Designing a minibinder against 7,8-dihydroneopterin aldolase

The target is 7,8-dihydroneopterin aldolase from Bacteroidales, possibly a single domain of it: MVKKQSMTITQSRIHLHDMRFYAYHGVIEQERRVGGEYIVSLCVDADLSRPVVSDSVNDTLNYAELYRVVAKEMSQPSCLLEHVAGRIGQRVLDNFPQVKTLNVRVTKCNPPMGADCKGASVEMTIER

The starting design is a 77-residue minibinder: GHSEEDSRAKINFLRALARYAEKRGKNSAERREALKNITEEEREELIEVVVRGYSGSEEMKRELKRLADEKIEYYAQ

In silico complex, binder last:
Amino acid sequence: MVKKQSMTITQSRIHLHDMRFYAYHGVIEQERRVGGEYIVSLCVDADLSRPVVSDSVNDTLNYAELYRVVAKEMSQPSCLLEHVAGRIGQRVLDNFPQVKTLNVRVTKCNPPMGADCKGASVEMTIER
Amino acid sequence: GHSEEDSRAKINFLRALARYAEKRGKNSAERREALKNITEEEREELIEVVVRGYSGSEEMKRELKRLADEKIEYYAQ
């Protein structure tokens, strides 16, 4: 019997790129009342070895559930981007036990009439 | 309500307002000036384009008009 060389996945990640939200974060009263555009990017480290072989949607991490967690946290105002980014990270860890490491970036988008930059971001890598 | 459809309409409006300003100014100061000079008719046209396919058009239209007033006042100062 011939031994077959197999592949080994040593690292795999799921990305949710540039999720767009209208949200009411901020310290300034106008921001809290009127709101603005935010972009969230989430990256979770997950073992994808099983769906690579099975081609079964039931064997992978549910992207829609990840999105819903982020959307829920973005719907609750925080004063600081750090605070909402932390809430997203904690809720993902709470709801997805298979996730050990994640990266979350929350961007508050600048208007073209404001500072000469696209916006300001807080980015965190969070381990269980 | 704060539905995904509502959020998308508000984002699309902010982006339309940004495009309006970008066409009329090459830096932030010129773009602020363009917003100071935006007419009520131009504002209404931006809103109409965004809400055309939106099922709650009358409510969202009122919300977008209020949003436009707040954002233009804040950014054009």

Every structure and binding outcome here is a computed prediction, and nothing has been measured.

Under the first variant, A18H/E70R, predicted binding improves, and it becomes the current lead. In the binder's first helix, A18 touches target P112, while the larger histidine also reaches P111, and prolines make good partners for a flat ring. In the fourth helix, E70R keeps a contact with target V34 but trades a salt bridge to target R33 for a close meeting of positive charges. Histidine therefore looks the likelier contributor, though the substitutions are not tested separately.

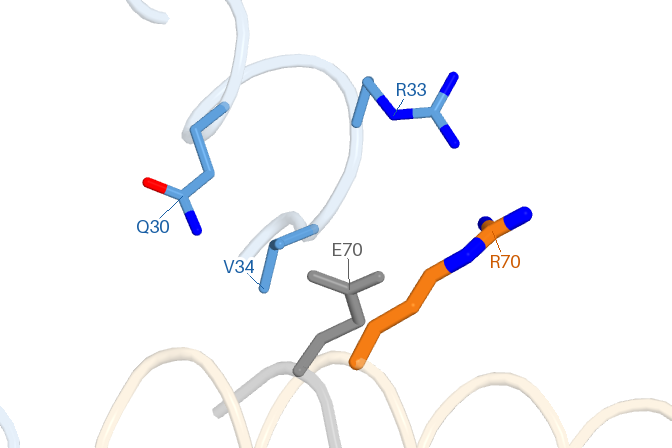
E70R beside target Q30, R33 and V34, with the old side chain gray, the new one orange and target residues blue. These views use one predicted model apiece and draw its polar contacts as dashes; the text goes by what most predictions agree on, which may be fewer bonds.

With H2Y/H18I, modelled binding weakens sharply. Near the binder's N terminus, tyrosine only grazes target Y22, as histidine did. Isoleucine at 18 leaves the target's proline pair for N110, and binder E22 and R31 lose hold of target P112. Despite new contacts from binder Y74 and Y75, the branched side chain seems a poor fit for this loop.

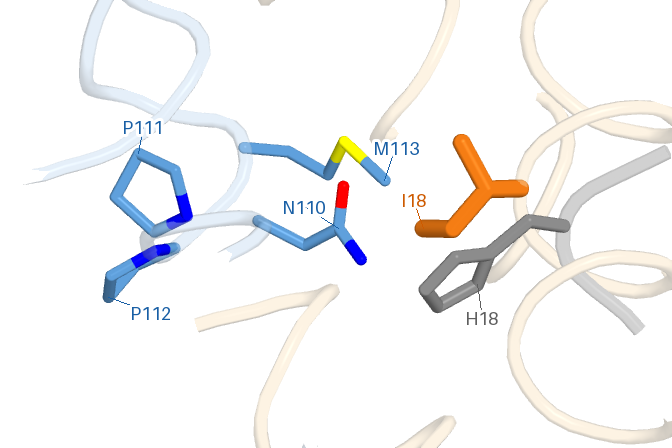
H18I with target N110, P111, P112 and M113.

For R31Y/Y75A, the predicted strength of binding shrinks greatly. R31, in the binder's second helix, hydrogen-bonds to the backbone of target P112 and lies against P112 and M113, whereas tyrosine keeps only M113. Alanine at 75 is too short to replace the ring that covered target P111 and M113. Binder S28 and R32 also let go of M113, suggesting that the whole grip on this loop loosens.

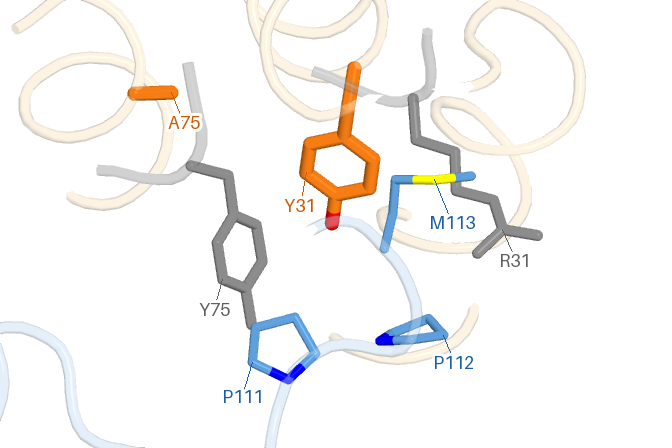
R31Y and Y75A around target P111, P112 and M113.

I11E/Y75R is predicted to be highly unfavorable, and the binder no longer has a reliable placement on the target. I11, in the first helix, normally rests on target R20, F21, Y22 and E37. Glutamate would put a charge on this largely nonpolar contact, near the like-charged E37, while arginine at 75 removes the ring beside target P111 and M113. Either could be responsible.

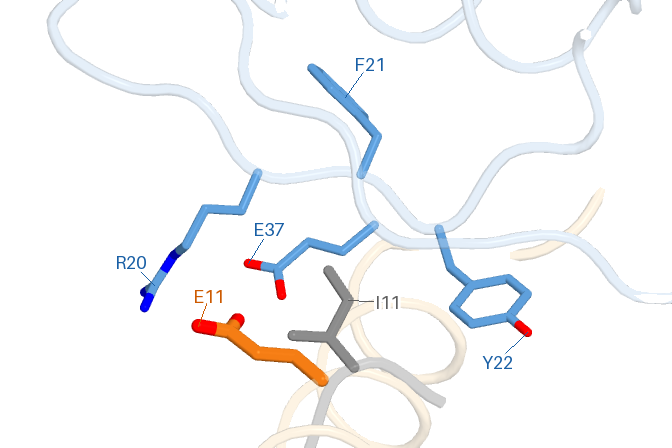
I11E laid onto the earlier design's pose, with target R20, F21, Y22 and E37.

With L67M/Y74W, the binder appears in the prediction to bind about as tightly, so the lead stays. Both substitutions are conservative changes in the fourth helix. Methionine touches target Y22 as leucine did, and tryptophan keeps tyrosine's contact with target Q30 while extending to V34. The extra reach brings no evident gain.

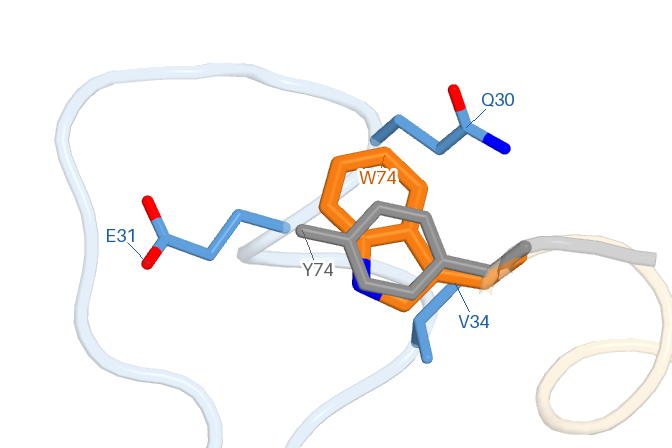
Y74W near target Q30, E31 and V34.

I11T/R32W falls far below the current lead in predicted binding, with no dependable docked structure. Threonine is branched like isoleucine but smaller and more polar, so it probably covers the strand surface around target F21 and Y22 less well. Tryptophan, meanwhile, replaces an arginine that lay against target M113 and hydrogen-bonded to its backbone.

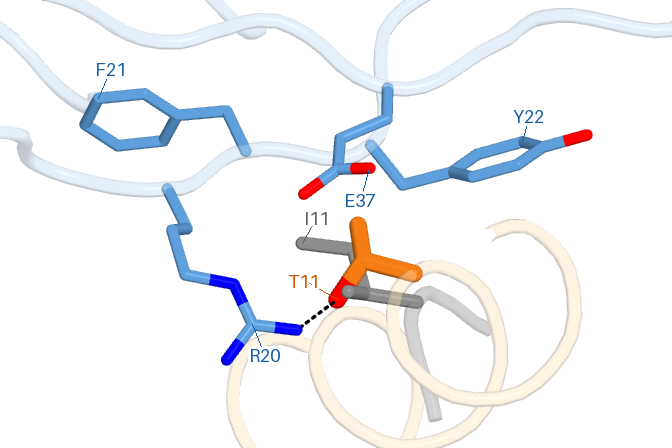
I11T with target R20, F21, Y22 and E37.

Under K10I/I11V, predicted binding is badly impaired, and the binder's position is again uncertain. Binder K10 lies along target Y22 and hydrogen-bonds to Y24, a double role that isoleucine cannot fill. Valine at 11 removes just one carbon, which might matter in a snug site, but the loss of lysine could equally explain the result.

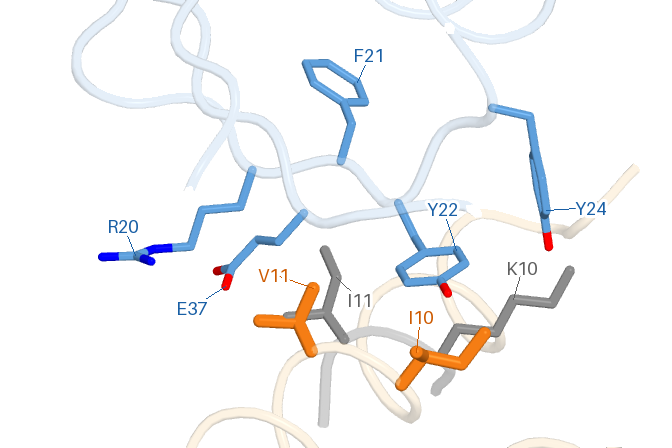
I11V and K10I beside target R20, F21, Y22, Y24 and E37.

With H2Y/S28G, computed binding improves, and this variant takes over as the current lead. Where histidine only brushed target Y22, tyrosine now nestles against target F21, A71 and S75 and hydrogen-bonds to target Y67, using both ring and hydroxyl. Glycine in the second helix gives up most of serine's contact with target M113. The tyrosine is the more obvious gain, yet it made none of these contacts alongside H18I, so its benefit may depend on the rest of the interface.

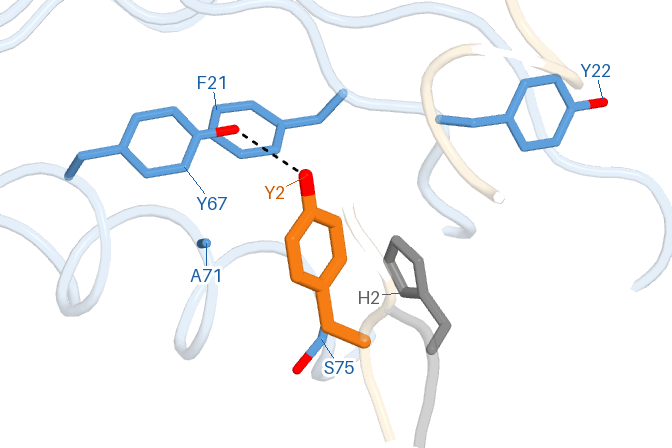
H2Y among target F21, Y22, Y67, A71 and S75.

For H18A/G28A, the modelled strength of binding drops steeply. Alanine at 18 keeps target P112 but loses P111, while alanine at 28 restores a firmer contact with target M113. This fits a preference for histidine at 18, although such small contact changes hardly explain so large a fall.

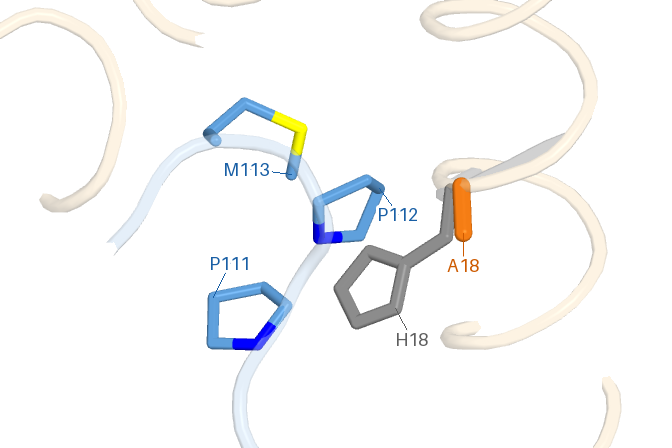
H18A beside target P111, P112 and M113.

S7Y/K10L is strongly unfavorable in the prediction, leaving the binding geometry unresolved. S7, in the binder's first helix, hydrogen-bonds to the backbone of target Y22, and a bulky tyrosine may not fit so close to the strand. Leucine at 10 also cannot supply lysine's hydrogen bond to target Y24.

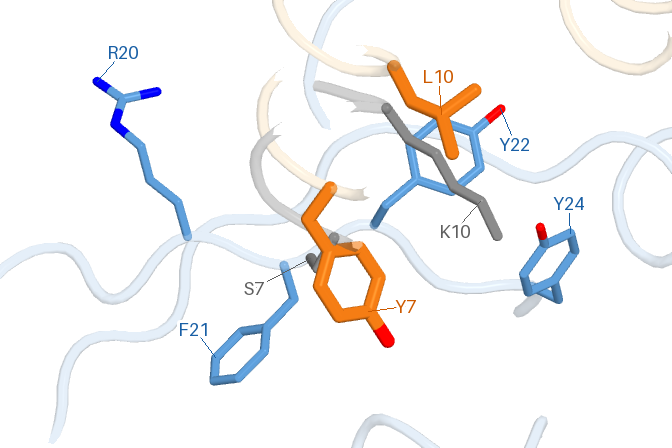
S7Y and K10L with target R20, F21, Y22 and Y24.

With K10F/L14Q, the binder is expected to bind far less tightly, and no trustworthy arrangement emerges. Phenylalanine could in principle stack on target Y22, but it has no polar tip for Y24. One helical turn along, glutamine puts a polar amide where leucine covered target Y22 and G36. Both changes plausibly disturb the same aromatic patch.

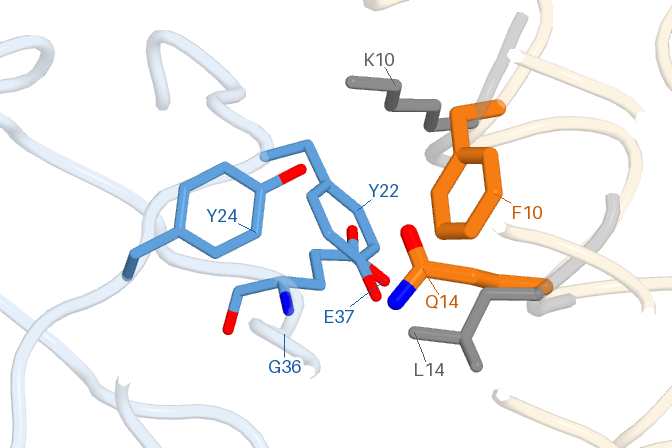
L14Q and K10F laid onto the earlier design's pose, with target Y22, Y24, G36 and E37.

A21L/L67N lands well below the current lead in modelled binding. Leucine at 21, in the first helix, turns a faint contact with target M113 into firmer ones with P112 and M113, but binder H18 loses target P111 and binder E22 loses P112. Asparagine at 67 only skims target Y22, where leucine sat firmly, and binder K71 now meets that ring. Crowding at the loop or lost nonpolar contact at 67 could account for the drop.

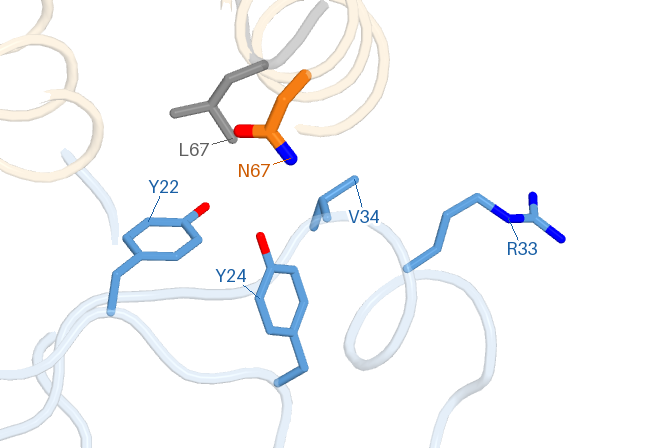
L67N near target Y22, Y24, R33 and V34.

Under L35V/Q77L, predicted binding is severely impaired. The shorter valine in the second helix no longer reaches target M113, and leucine at the C terminus cannot make glutamine's hydrogen bond to target Q30. Contacts shift elsewhere too, with binder Y2 losing target F21 and A71, so the damage seems to spread beyond the substituted sites.

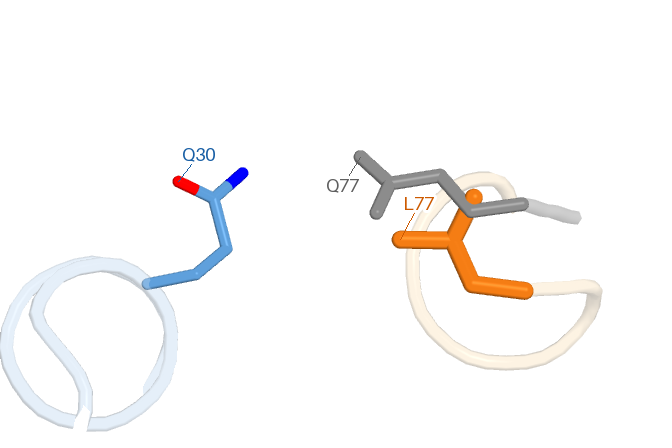
Q77L with target Q30.

With K10V/R31Q, computed binding weakens drastically, and the model cannot place the binder with any certainty. Valine lacks lysine's length and its amine for target Y24. Glutamine can donate hydrogen bonds, but may be too short to copy arginine's bond to the backbone of target P112.

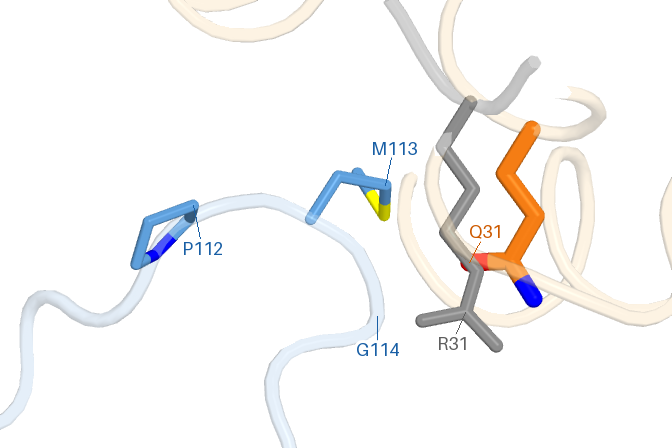
R31Q beside target P112, M113 and G114.

For Y2R/R70V, the expected strength of binding falls a long way. Arginine at 2 finds no lasting partner, giving up tyrosine's contacts with target F21, Y67, A71 and S75. Valine at 70 removes the charge next to target R33 and touches target Q30 and V34, which looks harmless. Although binder R31 gains a salt bridge to target D116, binder S7 loses its backbone bond and H18 leaves the prolines. Losing the tyrosine anchor is a plausible cause.

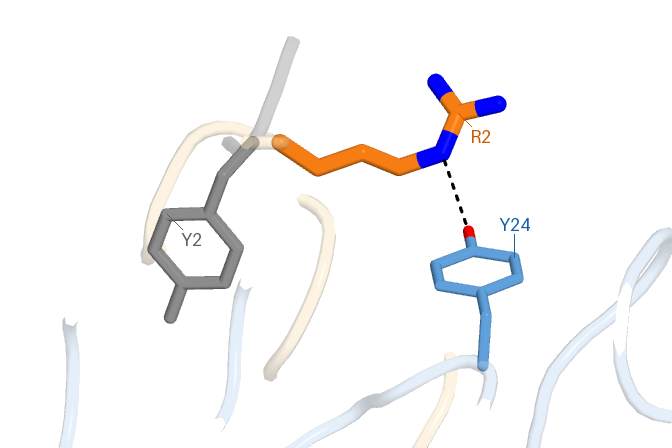
Y2R near target Y24, with the old binder laid onto the new pose.

K10L/R70E comes out as very unfavorable for predicted binding, without a credible docked position. Glutamate at 70 formed a salt bridge with target R33 in the starting design, yet restoring it does not rescue this variant. Suspicion falls on position 10, since every nonpolar replacement of that lysine has come with the same failure, though always alongside another substitution.

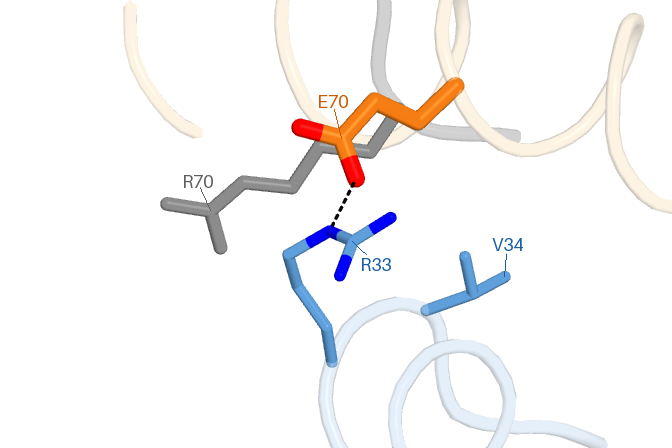
R70E beside target R33 and V34.

With S7N/E73D, the binder is predicted to bind more tightly, and this becomes the current lead. Asparagine keeps serine's hydrogen bond to the backbone of target Y22, adds one to the backbone of R20, and touches F21. An amide both donates and accepts hydrogen bonds, which suits an exposed strand edge. Nearby contacts adjust, with binder L14 moving from target G36 to E37 and I11 leaving target R20. Neither acid at 73 makes a lasting target contact, so asparagine is the likelier source of the gain, though it is not tested alone.

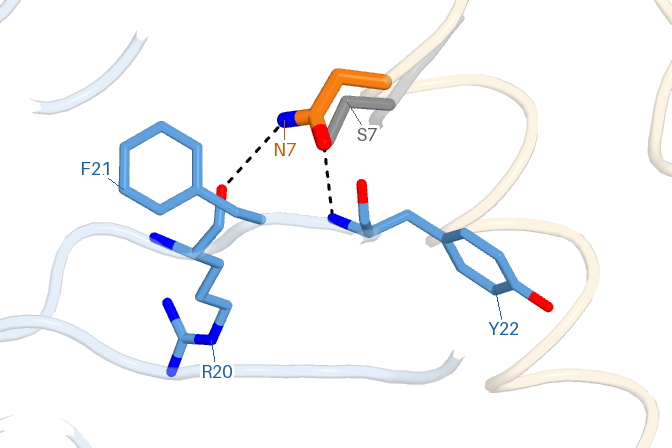
S7N along target R20, F21 and Y22.

R31G/L67H sits far below the current lead in predicted binding. Glycine loses arginine's backbone bond and side-chain contact with target P112 and only brushes M113. Histidine at 67 meets target Y22 and hydrogen-bonds to Y24, but gives up leucine's contact with V34. Binder L14 also loses target Y22, and the new hydrogen bond apparently cannot offset these losses.

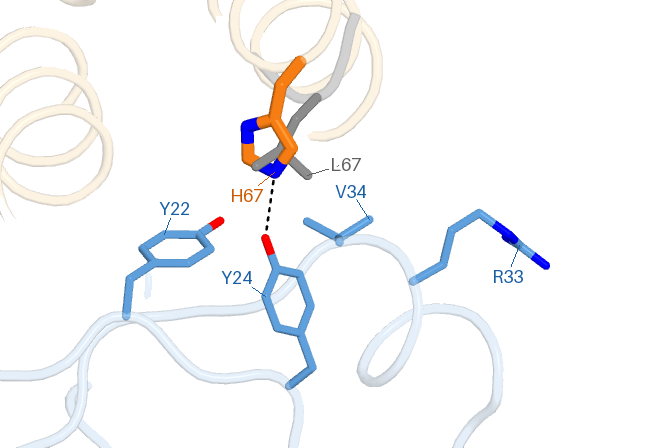
L67H among target Y22, Y24, R33 and V34.

The best design overall carries H2Y/S7N/A18H/S28G/E70R/E73D, and it has a confidently modelled interface and far better predicted binding than the start: GYSEEDNRAKINFLRALHRYAEKRGKNGAERREALKNITEEEREELIEVVVRGYSGSEEMKRELKRLADRKIDYYAQ

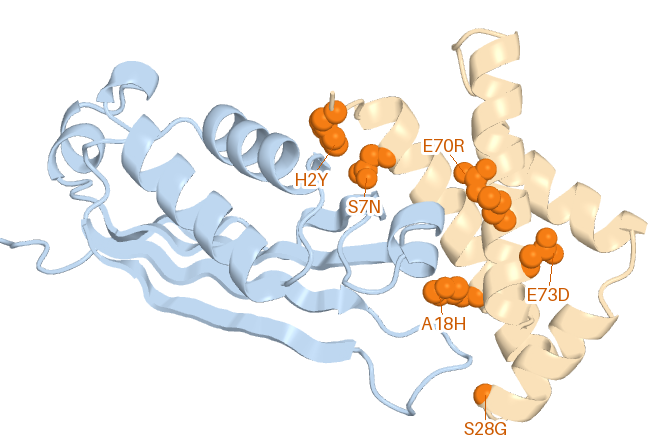
The final complex, with the target pale blue, the binder pale orange and side chains that differ from the start as orange spheres.

The predictions favor a binder whose first helix fits closely along the target's R20–Y24 stretch. That means a compact amide at 7 for the backbone, lysine at 10 for target Y22 and Y24, and full-sized nonpolar side chains at 11 and 14. Tyrosine at 2 extends this grip to target F21, Y67 and A71. At the target's P111–M113 loop, they favor histidine at 18, a long hydrogen-bond donor like arginine at 31, leucine at 35 and an aromatic ring at 75. Along the fourth helix, leucine or methionine suits 67, tyrosine or tryptophan suits 74, and glutamine at 77 reaches target Q30. A salt bridge from 70 to target R33 appears dispensable.

Because substitutions come in pairs, these preferences remain inferences. The predictions argue most consistently against making position 10 nonpolar, shrinking or charging 11, replacing arginine at 31, and putting polar side chains at 67.